Client: How does a binder grip a mostly helical site where greasy leucine, valine and alanine side chains lie among charged ones? It has to cover the first kind without stranding the second away from water. My target is an Hpt domain-containing protein from Marivita sp., and my binder is a nanobody, numbered sequentially rather than by an antibody scheme.

Target: MAVAAPEYIDPSSLAELRAVLDAEVLLGLMSKFIQDTETGLDTVEQGTSSDMEMAEILHKIAGSAAALGVVRFRQELIAAENALRNGQNTQANELIEGLRSTWNETKNRLNAAL

Starting nanobody: QVQLQESGGGLVQAGGSLRLSCAASGTISNIILMGWYRQAPGKERELVASIFAEIDLLYADSVKGRFTISRDNAKNTVYLQMNSLKPEDTAVYYCAVIRWSSENPGEAYTYWGQGTQVTVSS

Folding the sequences together gives this model.
């Protein structure tokens, strides 16, 4: 890590993915990740899910983010997931409120990398 | 590293079904993709079905609705249920795992099974 704040996307990870995956496959995985993340965040933001249901949603998105070299958003997802699982309701709400802004910038960078 | 053992291929009539299995052993953390590719004679190898994280399932358009990929995490085994088989599904099917290396950060490795022949007759 060469920077003080985490990057949105690790550029060396993305380069390696291009080397090991066909372009069509990588495009499909990135598109699916974007679609599923949008759906998951919409569900969490509705406020009708239990803490554990929300934690599972964030957990799955974080796993996909890790596989794609998505760094900052993944770190925020993990923090929100942990706060939910630990019953830290105020902290969890604050962390969840921040997810969409980080996600929007992440999505823009993923789309630009396509 | 990763060892992949495939089974379940064979000869089947059009409209029939087969179930492929792929048992993975060795270092199976940091998975990018687990799944199935196929290569028909004279064609390039193509992704058929894959698991990308637990909630991300990706299928080739030609198999959507007919093939289902699944995973048994306890056995580290990936299955491909192939229904309504067509002659154009005839190919060698390969199990694949792509993972990030724990030992060499930033590097990814692809591991392949030996392949199993699926032949769909008219």
């Amino acid at each position: 890590m060469a920077v003080a704040a985490p990057e949105y996307i690790d550029p060396s990870s993305l380069a390696e993915l291009r080397a090991v995956l066909d372009a069509e496959v990588l495009l499909g995985l990135m598109s699916k990740f974007i679609q599923d993340t949008e759906t998951g965040l919409d569900t969490v933001e509705q406020g009708t899910s239990s803490d554990m249901e929300m934690a599972e949603i964030l957990h799955k998105i974080a796993g996909s983010a890790a596989a794609l070299g998505v760094v900052r958003f993944r770190q925020e997802l993990i923090a929100a997931e942990n706060a939910l699982r630990n019953g830290q309701n105020t902290q969890a709400n604050e962390l969840i409120e921040g997810l969409r802004s980080t996600w929007n910038e992440t999505k823009n960078r993923l789309n630009a990398a396509l | 590293q990763v060892q992949l053992q495939e089974s379940g291929g064979g000869l089947v009539q059009a409209g029939g079904s087969l179930r492929l299995s792929c048992a993975a052993s060795g270092t199976i953390s940091n998975i990018i993709l687990m799944g199935w590719y196929r290569q028909a004679p004279g064609k390039e190898r193509e992704l058929v079905a894959s698991i990308f994280a637990e909630i991300d399932l990706l299928y080739a358009d030609s198999v959507k609705g007919r093939f289902t990929i699944s995973r048994d995490n306890a056995k580290n085994t990936v299955y491909l249920q192939m229904n309504s088989l067509k002659p154009e599904d005839t190919a060698v099917y390969y199990c694949a795992v792509i993972r990030w290396s724990s030992e060499n950060p930033g590097e990814a490795y692809t591991y392949w099974g030996q392949g199993t022949q699926v032949t769909v007759s008219s």

Consultant: Every structure and binding effect we discuss is computed, not measured.

Client: The first mutant carries p.Ser50Ala and p.Ile55Leu in CDR2, the second binding loop. Ser50 has no stable partner, and Ile55 rests against target Lys60. Is it a predicted improvement or a regression?

Consultant: Neither; it performs on par, so the starting design stays. Ala50 finds no partner either, and Leu55 keeps the Lys60 contact, as suits a similar side chain, although binder Leu58 loses target Gly28.

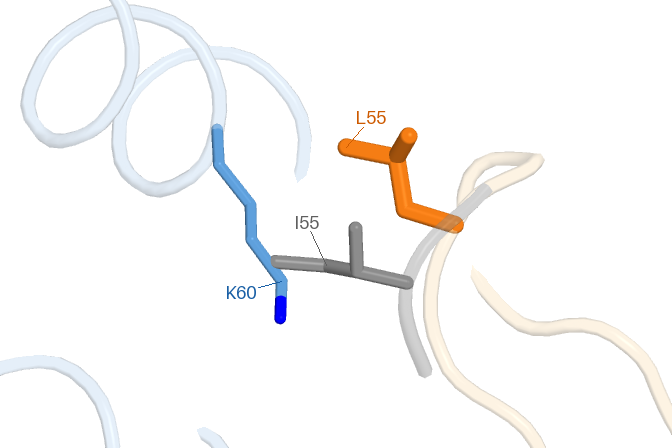
The p.Ile55Leu substitution beside target Lys60, with the old side chain gray, the new one orange and the target residue blue. The close-ups each come from a single predicted structure, whose polar contacts are dashed; the text counts only contacts that most of the models share.

Client: CDR2 Asp56 touches target Lys32 and hydrogen-bonds to Ser64, close to the like-charged Asp36. CDR3 Ala108 touches target Glu16 and Val20, with a backbone hydrogen bond to Glu16. With p.Asp56His and p.Ala108Lys, would predicted binding get stronger?

Consultant: No, it would weaken greatly, leaving no reliable placement on the target. Any relief of charge repulsion may be outweighed by disturbed hydrogen bonds or by lysine's bulk.

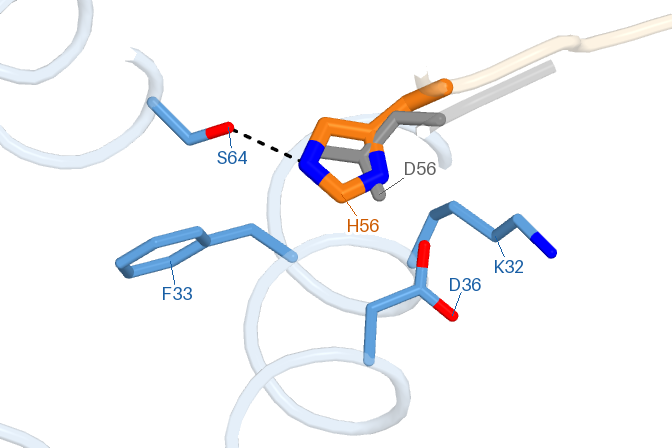
The p.Asp56His substitution with target Lys32, Phe33, Asp36 and Ser64.

Client: CDR1 Ile32 leans on target Leu17, while CDR3 Glu107 grazes target Glu16. Predict the direction in which p.Ile32Thr with p.Glu107Asp shifts affinity.

Consultant: Downward; predicted affinity drops sharply, and the docking becomes uncertain. Polar threonine may cover a leucine poorly, though the shortened acid could also contribute.

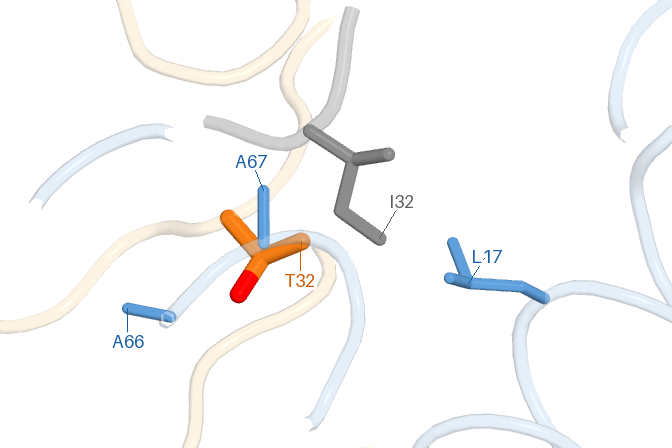
The p.Ile32Thr substitution with target Leu17, Ala66 and Ala67.

Client: CDR3 Gly106 only brushes target Glu16. Is modelled binding increased, decreased or unchanged by p.Gly106Asp?

Consultant: Decreased, and by a lot, with no trustworthy arrangement of the complex. The loop may need glycine's small size or backbone freedom, and an acid near Glu16 could add repulsion.

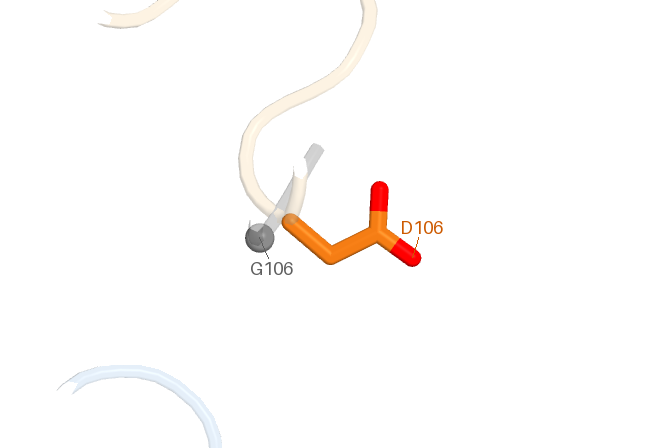
The p.Gly106Asp substitution, overlaid on the earlier design's pose.

Client: In CDR2, Leu57 skims target Lys32, and Leu58 lies against target Gly28 and Leu29. Is p.Leu57Ile with p.Leu58Thr an improvement or a regression?

Consultant: A large predicted regression, and the nanobody's position is unresolved. Threonine probably lacks the reach and greasy surface to cover that patch, but its effect cannot be separated from its neighbor's.

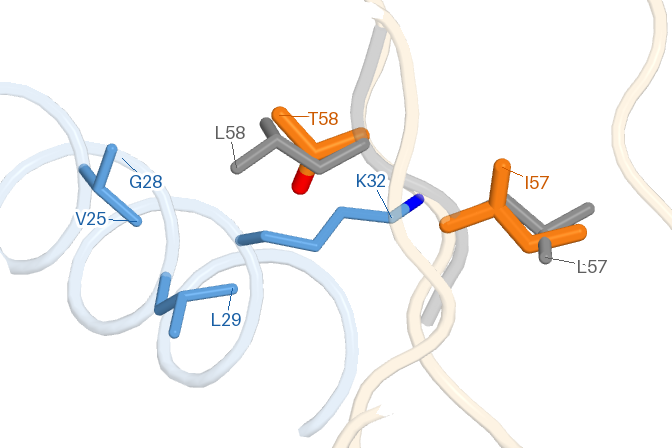
The p.Leu58Thr and p.Leu57Ile substitutions on the earlier pose, with target Val25, Gly28, Leu29 and Lys32.

Client: CDR2 Phe52 nestles among target Leu29, Ser64, Ala67 and Leu68, and binder Ile32 meets target Leu17. Would p.Ile32Leu with p.Phe52Trp strengthen binding?

Consultant: No, it is expected to weaken severely, and no dependable complex emerges. Tryptophan may be too large for that space, and leucine's different branching could matter too.

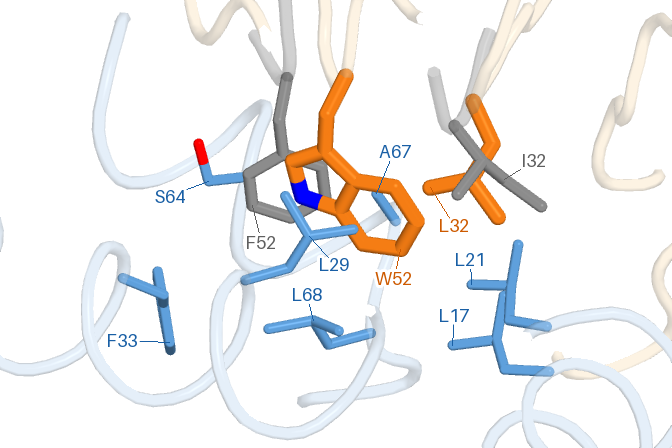
The p.Phe52Trp and p.Ile32Leu substitutions among target residues including Leu17, Leu29, Ser64, Ala67 and Leu68.

Client: CDR1 Leu33 lightly touches target Leu21, Val25 and Leu29. Which way does affinity move if p.Leu33Phe accompanies p.Phe52Asn, replacing that same nestled ring?

Consultant: Steeply downward in the prediction, without a credible binding geometry. Asparagine puts a polar amide into largely nonpolar surroundings, while the new phenylalanine may crowd its neighbors.

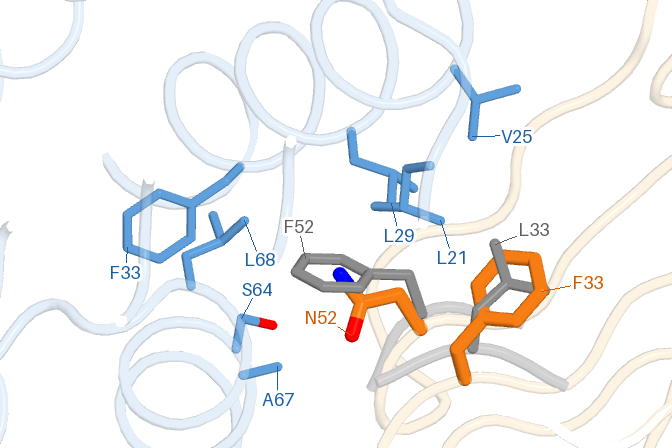
The p.Phe52Asn and p.Leu33Phe substitutions on the earlier pose, with target residues including Leu21, Val25, Leu29 and Leu68.

Client: CDR3 Trp100 covers target Ser13, Glu16, Leu17 and Ala67 and hydrogen-bonds to the Ala67 backbone. Binder Ile55 touches target Lys60. How would you classify the effect of p.Ile55Thr with p.Trp100Arg?

Consultant: Predicted binding is increased, and this mutant becomes the best design so far. Arg100 forms a salt bridge with target Glu16 and hydrogen-bonds to the backbones of Ser13 and Ala67. Thr55 keeps the Lys60 contact, and the binder's Gly106 backbone gains a hydrogen bond to Glu16. Binder Ile32, Phe52 and Asp56 lose their packing against target Leu17, Ser64 and Lys32, respectively. The new polar network plausibly outweighs those losses, though neither substitution is seen alone.

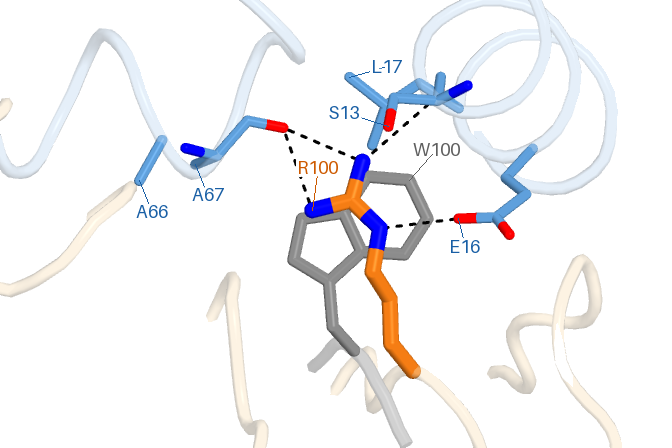
The p.Trp100Arg substitution with target Ser13, Glu16, Leu17, Ala66 and Ala67.

Client: With Thr55 now against target Lys60 and Gly106 bonded to target Glu16, is p.Thr55Asn with p.Gly106Tyr an improvement or a regression?

Consultant: A large computed regression. The nanobody shifts, Tyr106 lies against target Asp10 instead of bonding to Glu16, and Asn55 has no stable partner. Binder Leu58 replaces framework Leu47 against target Val25, and binder Ala53 loses target Ser64. Making room for a ring in place of glycine may be what displaces the interface.

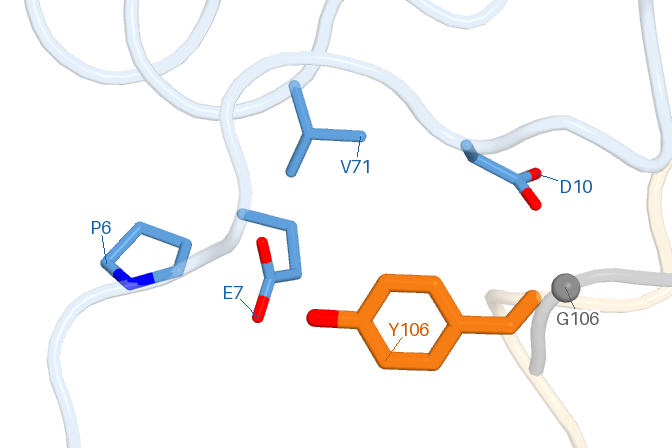
The p.Gly106Tyr substitution in the new pose, with target Pro6, Glu7, Asp10 and Val71.

Client: CDR1 Ile28 makes no lasting contact with the target. If the binder carried p.Ile28Thr, would binding get stronger?

Consultant: No, predicted binding would stay about the same, and the substitution is not kept. Thr28 also lacks a partner, which probably explains the tolerance, although binder Thr55 slips off target Lys60.

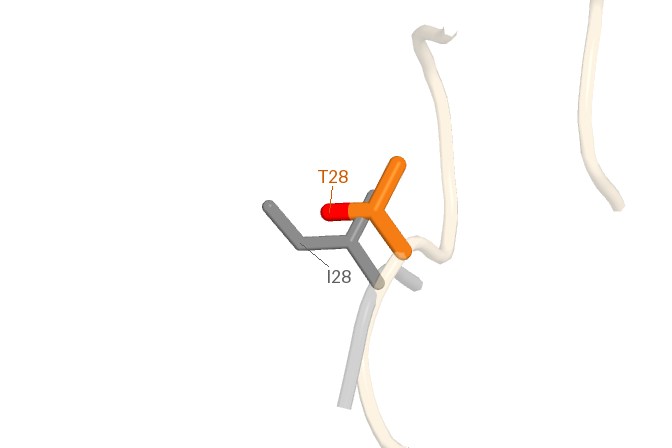
The p.Ile28Thr substitution, with no target residue close enough to draw.

Client: CDR1 Leu33 now just grazes target Leu21 and Leu29. Predict how p.Leu33Ile shifts affinity.

Consultant: Downward; computed affinity falls a long way. Ile33 settles against target Leu21, while binder Thr55 loses target Lys60. Those contacts do not explain so large a drop.

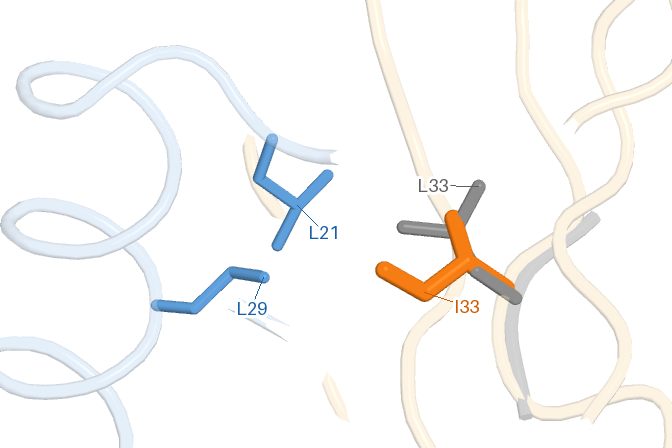
The p.Leu33Ile substitution with target Leu21 and Leu29.

Client: CDR2 Leu58 covers target Gly28 and Leu29, and CDR3 Ala108 sits against target Val20. Classify the effect of p.Leu58Tyr with p.Ala108Leu.

Consultant: Modelled binding is greatly decreased, with no well-defined docking. Both substitutions add bulk where the surfaces already meet, so either might prop them apart.

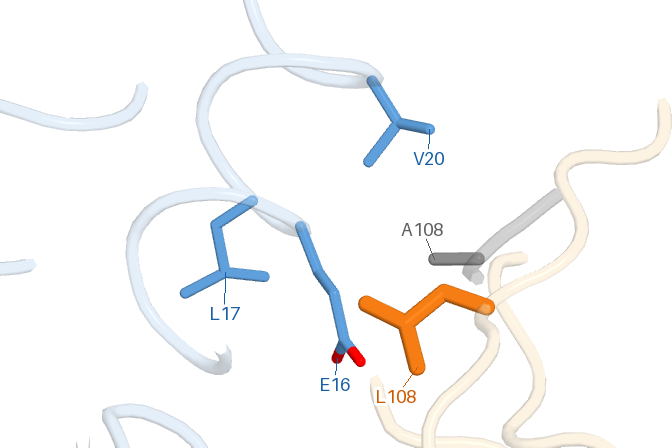
The p.Ala108Leu substitution on the earlier pose, with target Glu16, Leu17 and Val20.

Client: CDR2 Thr55 touches target Lys60, and CDR3 Tyr109 brushes target Val20. Is p.Thr55Asp with p.Tyr109Leu an improvement or a regression over the best design so far?

Consultant: A predicted regression. Asp55 keeps the contact and adds a salt bridge to Lys60, while Leu109 has no steady partner. Binder Arg100 and Ala108 gain packing against target Ser13 and Glu16, respectively, but Glu16 loses its salt bridge to Arg100 and its hydrogen bond to binder Gly106. The new ion pair may not repay the loss of that network.

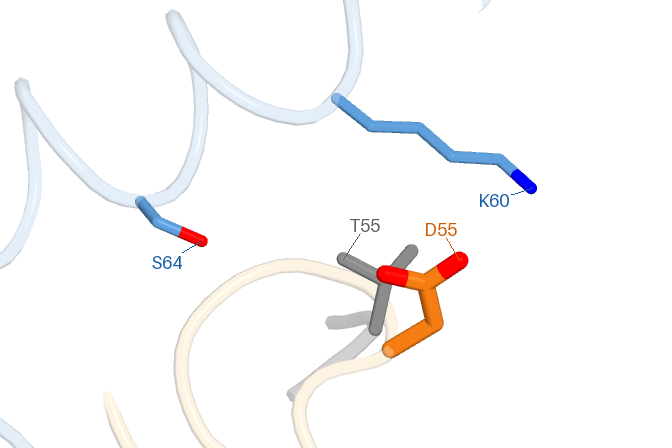
The p.Thr55Asp substitution with target Lys60 and Ser64.

Client: In CDR2, Phe52 presses on target Leu29, Ala67 and Leu68, and Asp56 hydrogen-bonds to target Ser64 near Asp36. Would p.Phe52Arg with p.Asp56Glu bind more strongly?

Consultant: No, it is predicted to bind far more weakly, and its placement is unreliable. Burying a charge among leucines is probably costly, and the longer acid may miss the serine.

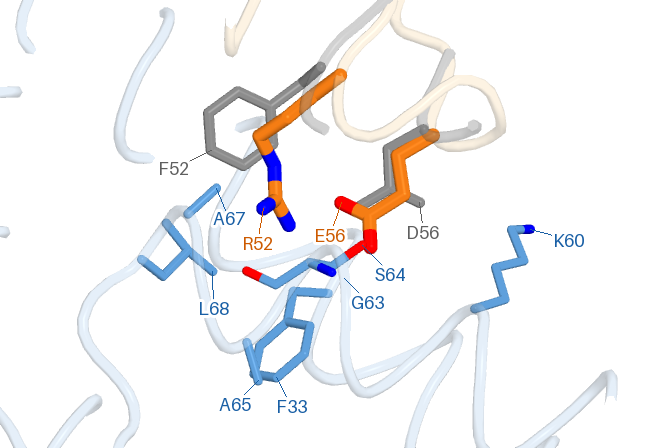
The p.Phe52Arg and p.Asp56Glu substitutions on the earlier pose, with target residues including Phe33, Ser64, Ala67 and Leu68.

Client: Phe52 has those same contacts, and nearby binder Ser50 now skims target Leu29. In which direction does p.Ser50Ala with p.Phe52Leu shift affinity?

Consultant: Upward; predicted affinity rises, and both substitutions join the best design so far. Leu52 holds target Ala67 and Leu68, while Ala50 makes no lasting contact. Binder Leu33 now rests against target Leu21 and Leu29, and binder Leu58 reaches target Val25. A smaller residue that is still hydrophobic may let its neighbors settle closer. Ala50 appears in an earlier neutral mutant, which points toward Leu52 without isolating it.

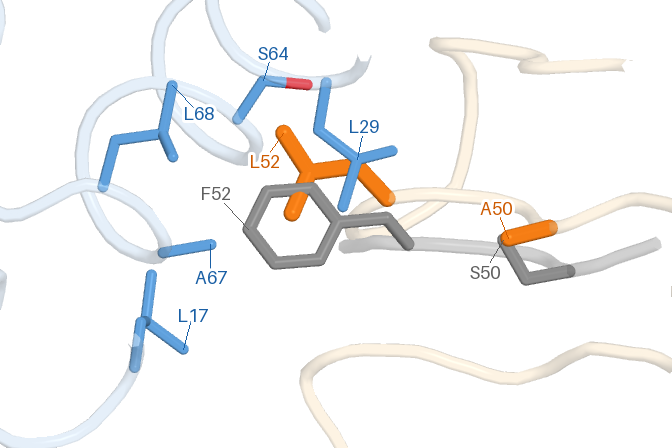
The p.Phe52Leu and p.Ser50Ala substitutions with target Leu17, Leu29, Ser64, Ala67 and Leu68.

Client: CDR2 Leu57 has glancing contact with target Lys32 and Asp36, and the backbone of CDR3 Gly106 bonds to target Glu16. How do you classify p.Leu57Arg with p.Gly106Tyr?

Consultant: Expected binding is sharply decreased, with no convincing fit to the target. Arginine may contribute, but the result agrees with the other replacements of Gly106, suggesting that the loop has little tolerance for a side chain there.

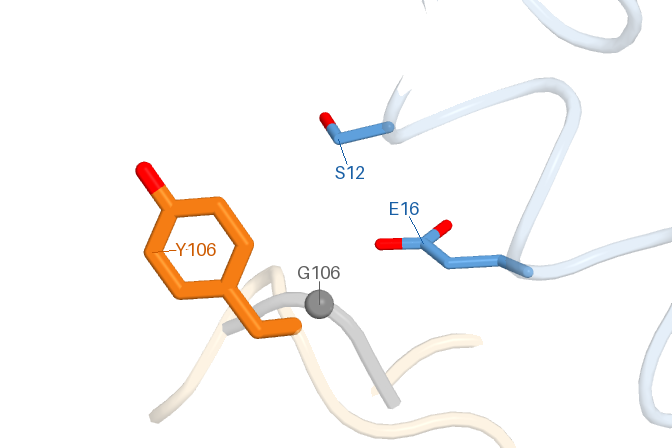
The p.Gly106Tyr substitution on the earlier pose, with target Ser12 and Glu16.

Client: CDR3 Tyr109 still only brushes target Val20. Is p.Tyr109His an improvement or a regression?

Consultant: Neither; it is predicted to perform on par, so tyrosine stays. His109 touches Val20 just as lightly, and binder Leu33 loses target Leu21. Such a marginal contact probably accepts either ring.

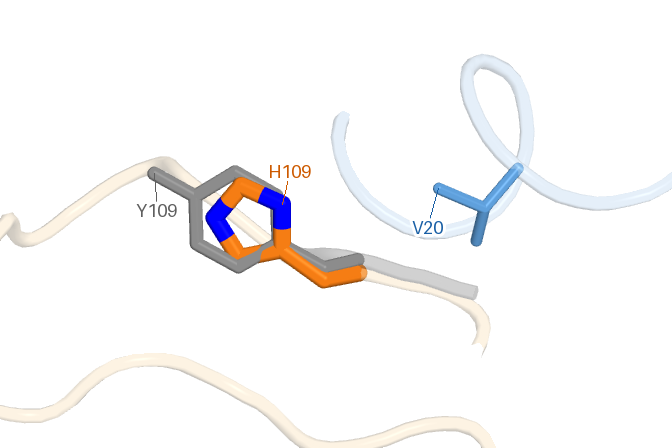
The p.Tyr109His substitution with target Val20.

Client: In the best design so far, CDR1 Leu33 lies against target Leu21 and Leu29. If the binder carried p.Leu33Val, would binding get stronger?

Consultant: Yes, predicted binding would get stronger, and the substitution is kept. Val33 retains only the Leu29 contact, so the contacts alone do not explain the gain. A shorter side chain may ease the fit. Branching near the backbone is not a sufficient reason, because isoleucine shares it and fares much worse, albeit in a design that still has Ser50 and Phe52.

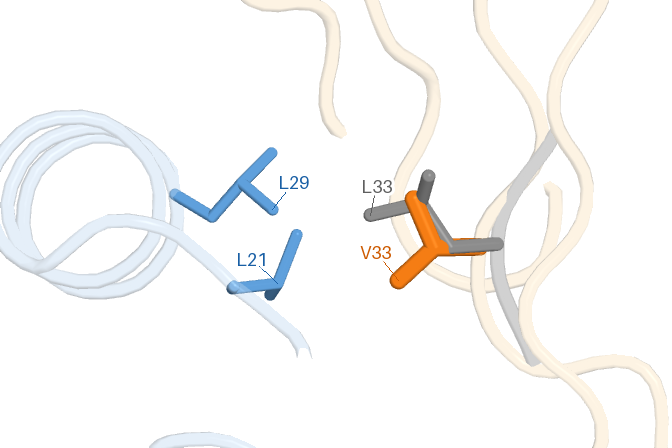
The p.Leu33Val substitution with target Leu21 and Leu29.

Client: Which design is best overall?

Consultant: That mutant, which carries p.Leu33Val, p.Ser50Ala, p.Phe52Leu, p.Ile55Thr and p.Trp100Arg. Its predicted binding is far better than the starting design's, and its interface is modelled with confidence.

Final nanobody: QVQLQESGGGLVQAGGSLRLSCAASGTISNIIVMGWYRQAPGKERELVAAILAETDLLYADSVKGRFTISRDNAKNTVYLQMNSLKPEDTAVYYCAVIRRSSENPGEAYTYWGQGTQVTVSS

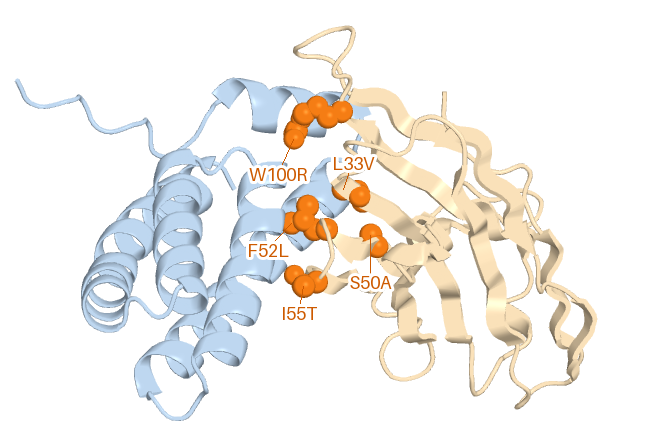
The whole final complex, with the target pale blue, the binder pale orange and the side chains that differ from the start as orange spheres.

Client: What does this target want from a binder?

Consultant: The predictions favor a hydrophobic center made of modestly sized aliphatic side chains. Binder Leu52 sits on target Ser64, Ala67 and Leu68, Val33 on target Leu29, and Leu58 across target Val25, Gly28 and Leu29. Around them, binder Ile32 covers target Leu17 and Ala67, Leu47 meets target Val25, and Ile98 meets target Val20 and Leu21. The binder's small Ala53 and Ala108 fit against target Ser64 and Val20, respectively.

They also favor well-placed polar partners. Target Glu16 takes a salt bridge from binder Arg100 and a hydrogen bond from the backbone of binder Gly106, and the arginine also bonds to the target's Ala67 backbone. In CDR2, Thr55 rests on target Lys60, and Asp56 hydrogen-bonds to target Ser64 despite the like charge nearby.

They disfavor replacing Gly106, and isoleucine at binder position 33. On the less direct evidence of paired substitutions, they also argue against a larger, polar or charged residue at 52, threonine at 32 or 58, extra bulk at 56, 58 or 108, and gaining a salt bridge elsewhere at the expense of the network around target Glu16.